# Designing an antibody Fv against the sulfur carrier protein ThiS

The site on bacterial ThiS considered here posed a mixed chemical problem. A strand, a short helix and their neighboring loops placed hydrophobic side chains among acidic and basic ones, so a binder had to cover nonpolar surface while satisfying charges and exposed backbone.

Target sequence: MKIRLNGLDKGVPDGATIDALLTLYGIERAGIAVEVNREIVPKRMHAETVLAEDDSVEVVRMTGGG

Starting Fv: VH: QVQLVQSGAEVKKPGASVKVSCKAFGYTANEYNIHWVRQAPGQGLEWVGWIMPKFGLANYAQKFQGRVTMTRDTSISTAYMELSRLRSDDTAVYYCARFDHLEEAHHIWGQGTMVTVSS VL: DIQMTQSPSSVSASVGDRVTIACRASESIDNNENWYQQRPGKAPQLLIYATKNLHSGVPSRFSGSGSGTDFTLTINSLQPEDFATYYCQQLSVLSVTFGGGTKLEIK

All structures and outcomes described here were computed, and none was measured. Numbering runs sequentially along each chain, and residues without a heavy-chain or light-chain label belong to ThiS. Each candidate was compared with the parent sequence, the best design up to that point.

1. The first candidate paired heavy-chain E31N and Y32W in CDR-H1. The glutamate had made backbone hydrogen bonds to T23 and R29, while the tyrosine lay against G26, I27 and E28. The calculation strongly disfavored the pair. No reliable complex emerged, so lost charge and added bulk remained only possible explanations.

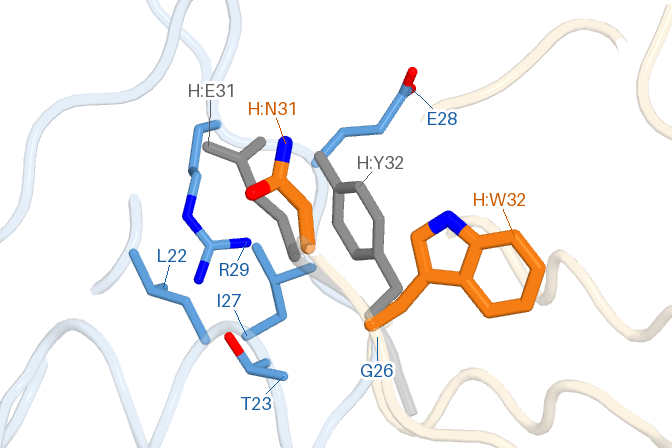
Heavy-chain E31N and Y32W beside target residues including T23, E28 and R29, with old side chains gray, new ones orange and the target blue. The close-ups each come from a single predicted structure, whose polar contacts are dashed; the text follows the consensus of the predictions, so the two can differ.

2. Light-chain L94V shortened a CDR-L3 leucine that touched G11, V12, P13 and L24. This candidate underperformed badly in silico and could not be placed with confidence. Valine, shorter and branched nearer the backbone, probably could not fill the same space.

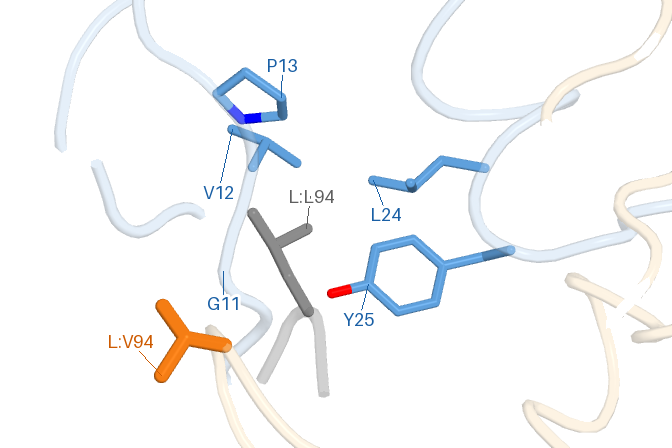
Light-chain L94V overlaid on the parent's pose, near target G11, V12, P13, L24 and Y25.

3. Heavy-chain E31D and H101I came with light-chain V93S. The glutamate had contacted T23 and R29, the histidine had rested on Y25 and paired with its backbone, and the valine had grazed G11 and Y25. The modelled interface improved, and all three replacements entered the parent sequence. Aspartate formed a salt bridge with R29, isoleucine kept the Y25 interactions and added I27, and serine stayed peripheral. Elsewhere, packing was gained at D19 and G26, while some was lost at L5, L8 and L24. Charge pairing and hydrophobic fit may both have helped, although no replacement was tested alone.

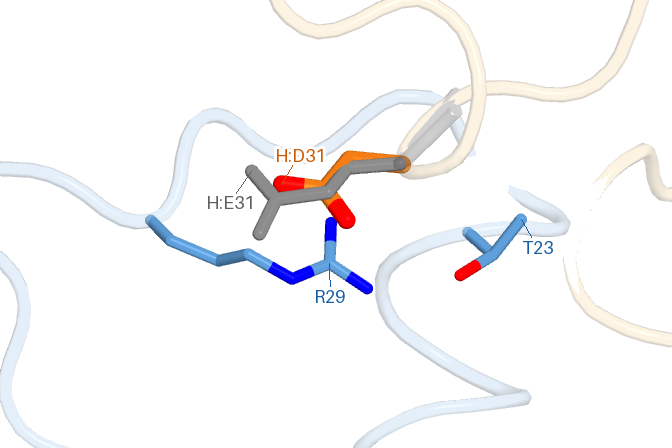
Heavy-chain E31D with target T23 and R29.

4. Heavy-chain K54Y and D100L removed two charges: a CDR-H2 lysine salt-bridged to D19 and a CDR-H3 aspartate resting on G26. The candidate was heavily disfavored by the calculation. It gave no dependable pose, but tyrosine cannot supply the positive charge that D19 had paired with, which may have contributed.

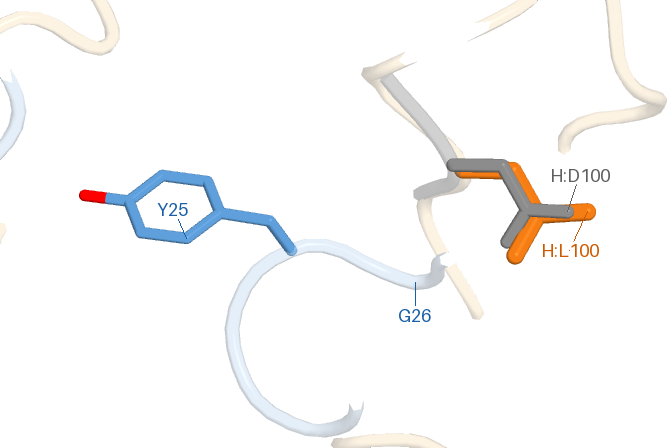
Heavy-chain D100L with target Y25 and G26.

5. Heavy-chain L102H changed a leucine lying against I27, and light-chain S92W changed a serine whose backbone paired with that of G11. Together they underperformed by a wide margin in silico, leaving the binding geometry uncertain. A polar ring may have suited I27 poorly, or tryptophan may have crowded the strand.

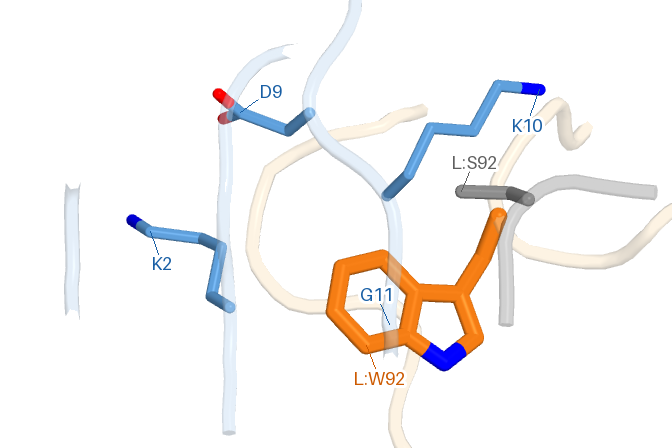
Light-chain S92W with target K2, D9, K10 and G11.

6. Heavy-chain D100T and H106S were combined with light-chain N31I. The aspartate had touched G26, the histidine had no consistent partner, and the asparagine had only brushed L8. The modelled interface deteriorated. Threonine hydrogen-bonded to the G26 backbone, isoleucine settled against L8, and serine remained unengaged. However, heavy-chain I101 lost its backbone bond to Y25, and light-chain D30 lost its bond to the D9 backbone. Those losses plausibly outweighed the gains.

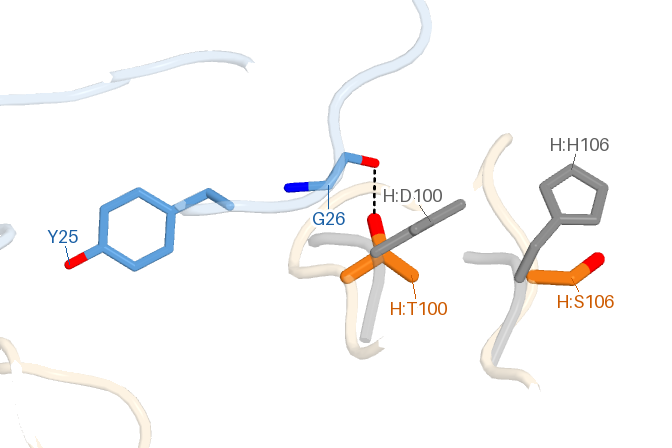
Heavy-chain D100T and H106S with target Y25 and G26.

7. This candidate carried heavy-chain D31Q and M52L plus light-chain L91V. The aspartate had paired with R29, the methionine had covered A20, T23 and L24 on the helix, and the leucine had skimmed K10 and Y25. The calculation sharply disfavored it and offered no trustworthy contacts. Losing either the acid or methionine's flexible reach could have been responsible.

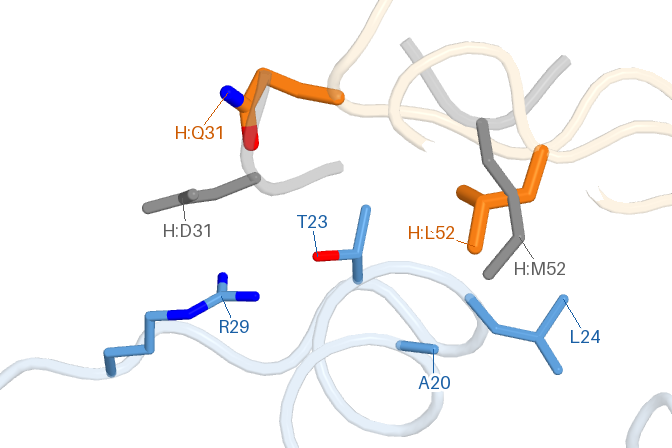
Heavy-chain D31Q and M52L with target A20, T23, L24 and R29.

8. Heavy-chain N33F, M52L and I101L altered all three heavy-chain CDRs. The asparagine had bonded backbone to backbone with T23 and touched L24, the methionine had lain along the helix, and the isoleucine had contacted Y25 and I27. The combination underperformed severely in silico, with no credible pose. Phenylalanine may have been too large so near the helix, though either leucine could also have fitted poorly.

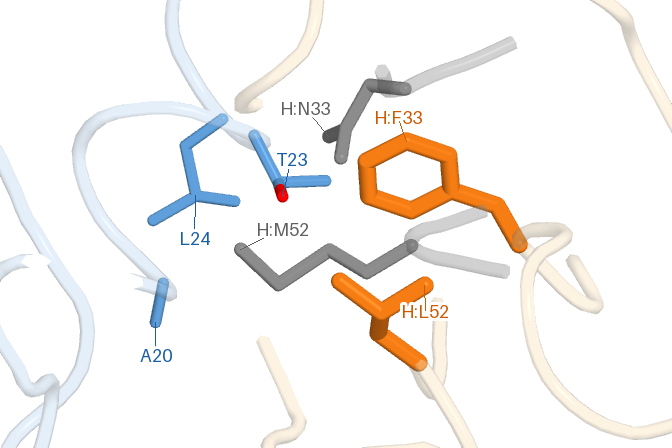
Heavy-chain N33F and M52L with target A20, T23 and L24.

9. Heavy-chain N33A, on its own, trimmed the same asparagine beside T23 and L24. The modelled interface improved greatly, and this became the parent sequence. Alanine preserved both the backbone bond and the L24 packing, while light-chain N32 regained contact with L8. These small changes hardly explain so large a gain. Perhaps a methyl group fitted the tight space without the cost of burying a polar amide.

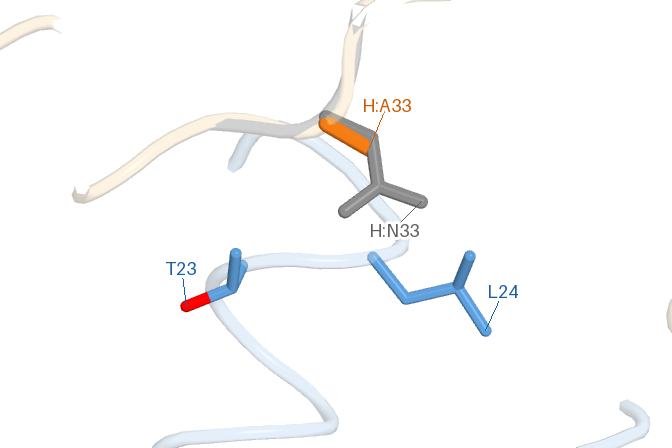
Heavy-chain N33A with target T23 and L24.

10. Light-chain S93R put a long, positive side chain where serine had made glancing contact with G11 and Y25. The candidate performed about equally in silico and was not kept. A backbone hydrogen bond to Y25 appeared, but apparently added little at this peripheral position.

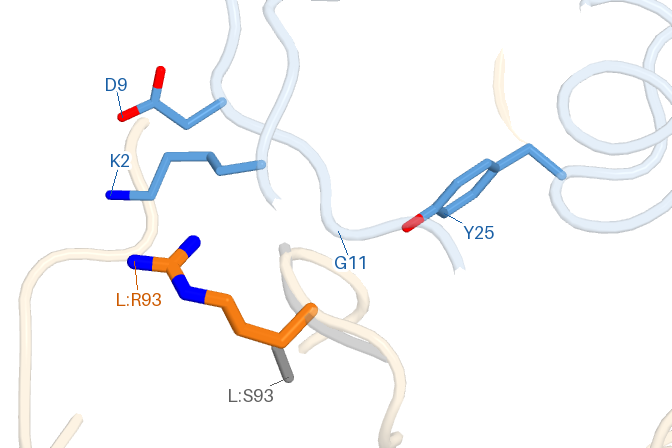
Light-chain S93R with target K2, D9, G11 and Y25.

11. Heavy-chain Y32M replaced the ring covering G26 and E28, and light-chain N31S shortened the asparagine near L8. The calculation disfavored the pair. Methionine retained G26 but lost E28, and serine still only brushed L8. New contacts from heavy-chain K54 to D19 and heavy-chain R98 to G26 did not compensate, suggesting that the ring's broad surface was useful.

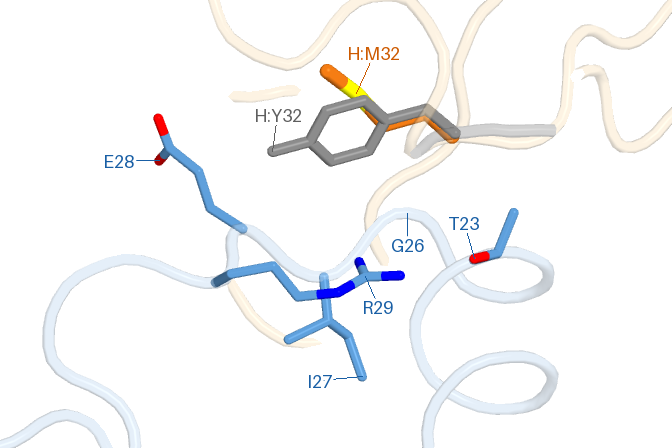
Heavy-chain Y32M with target T23 and G26 through R29.

12. Heavy-chain Y32K, F55L and A105L changed that tyrosine again, a phenylalanine spanning D19, A20 and T23, and an alanine without a steady partner. The modelled interface deteriorated markedly. Lysine lay along G26 through E28 and formed a salt bridge with E28, but also approached positively charged R29. The two leucines merely grazed A20 and E28, respectively. Charge repulsion and lost aromatic packing on the helix were plausible costs.

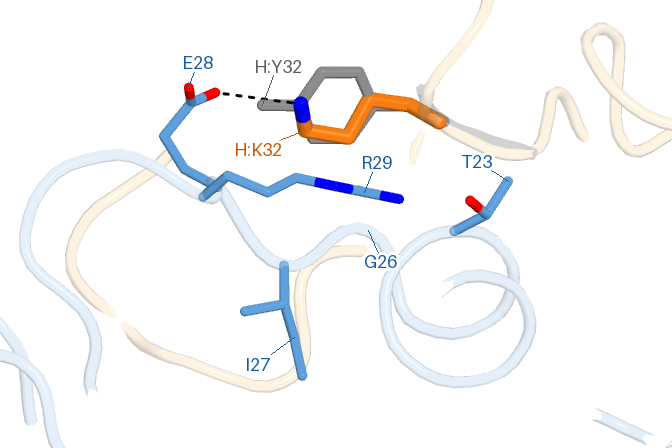
Heavy-chain Y32K with target T23 and G26 through R29.

13. Light-chain D30N neutralized a CDR-L1 aspartate that hydrogen-bonded to the D9 backbone while sitting near that residue's negative charge. The calculation was essentially indifferent, and the parent sequence stayed. Asparagine made only faint contact with L8 and D9, so relief from repulsion may have been offset by the lost bond.

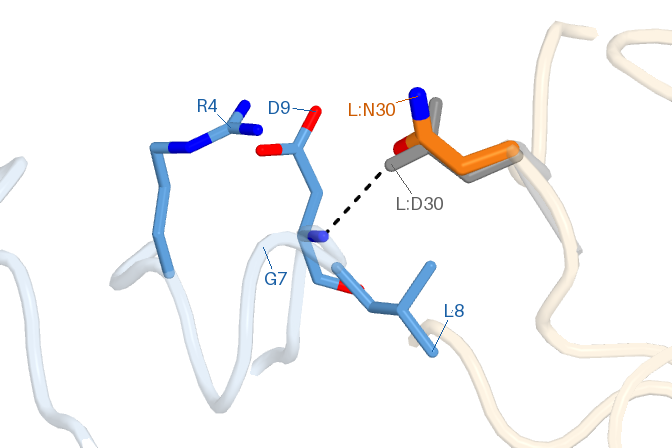
Light-chain D30N with target R4, G7, L8 and D9.

14. Light-chain D30E and S92K lengthened the acid beside D9 and the serine paired with the G11 backbone. This candidate outperformed the parent sequence in silico and took its place. Glutamate reached R4 to form a salt bridge, packed against L8 and D9, and kept the backbone bond despite the nearby like charge. Lysine preserved the G11 pairing and leaned on D9. Extra reach probably helped, though the two contributions could not be separated.

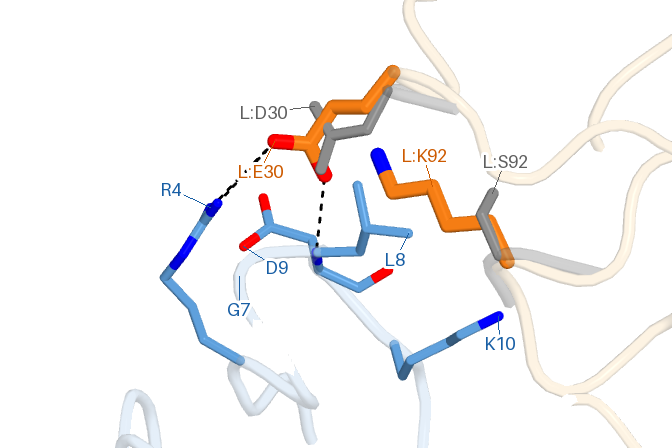
Light-chain D30E and S92K with target R4 and G7 through K10.

15. Heavy-chain K54R exchanged the lysine that paired with D19 and lay near R29. The modelled interface held roughly steady, and the replacement was not adopted. Arginine reproduced both the salt bridge and the proximity to R29, suggesting that charge mattered more than shape here.

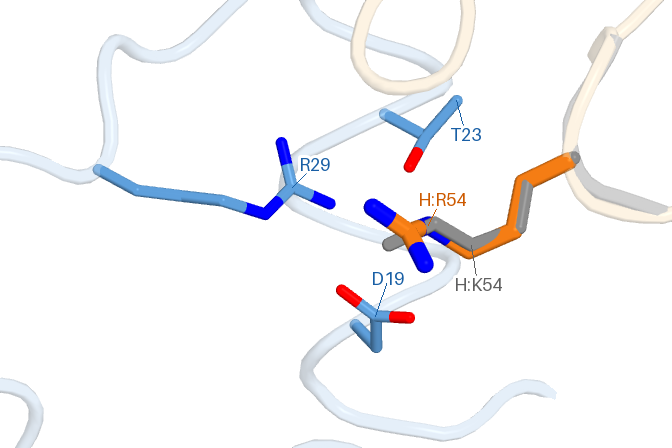
Heavy-chain K54R with target D19, T23 and R29.

The best design was candidate 14, carrying heavy-chain E31D, N33A and H101I with light-chain D30E, S92K and V93S. It far outperformed the starting Fv in silico, and its interface was predicted with confidence.

Final Fv: VH: QVQLVQSGAEVKKPGASVKVSCKAFGYTANDYAIHWVRQAPGQGLEWVGWIMPKFGLANYAQKFQGRVTMTRDTSISTAYMELSRLRSDDTAVYYCARFDILEEAHHIWGQGTMVTVSS VL: DIQMTQSPSSVSASVGDRVTIACRASESIENNENWYQQRPGKAPQLLIYATKNLHSGVPSRFSGSGSGTDFTLTINSLQPEDFATYYCQQLKSLSVTFGGGTKLEIK

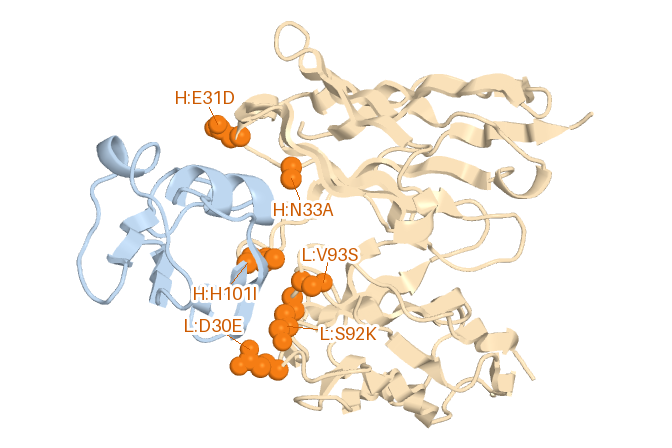
The final complex, with ThiS pale blue, the Fv pale orange and side chains that differ from the start as orange spheres.

Along the target helix, the predictions favored a small alanine at heavy-chain 33, packing from heavy-chain W50, M52 and F55, and a positive charge at heavy-chain 54 facing D19. At the helix end and following loop, they favored heavy-chain Y32 and D100 over G26, hydrophobic heavy-chain I101 and L102 against I27, and an acid at heavy-chain 31, although its salt bridge to R29 was absent from the final model. Along the strand, they favored a long acid at light-chain 30 reaching R4, lysine at light-chain 92 beside D9, and leucine at light-chain 94 over G11 through P13.

The predictions argued against shortening that leucine. Less directly, because the replacements came in groups, they also argued against bulky rings at heavy-chain 33 or light-chain 92, removing the aromatics at heavy-chain 32 and 55, and trading established backbone hydrogen bonds for new side-chain contacts.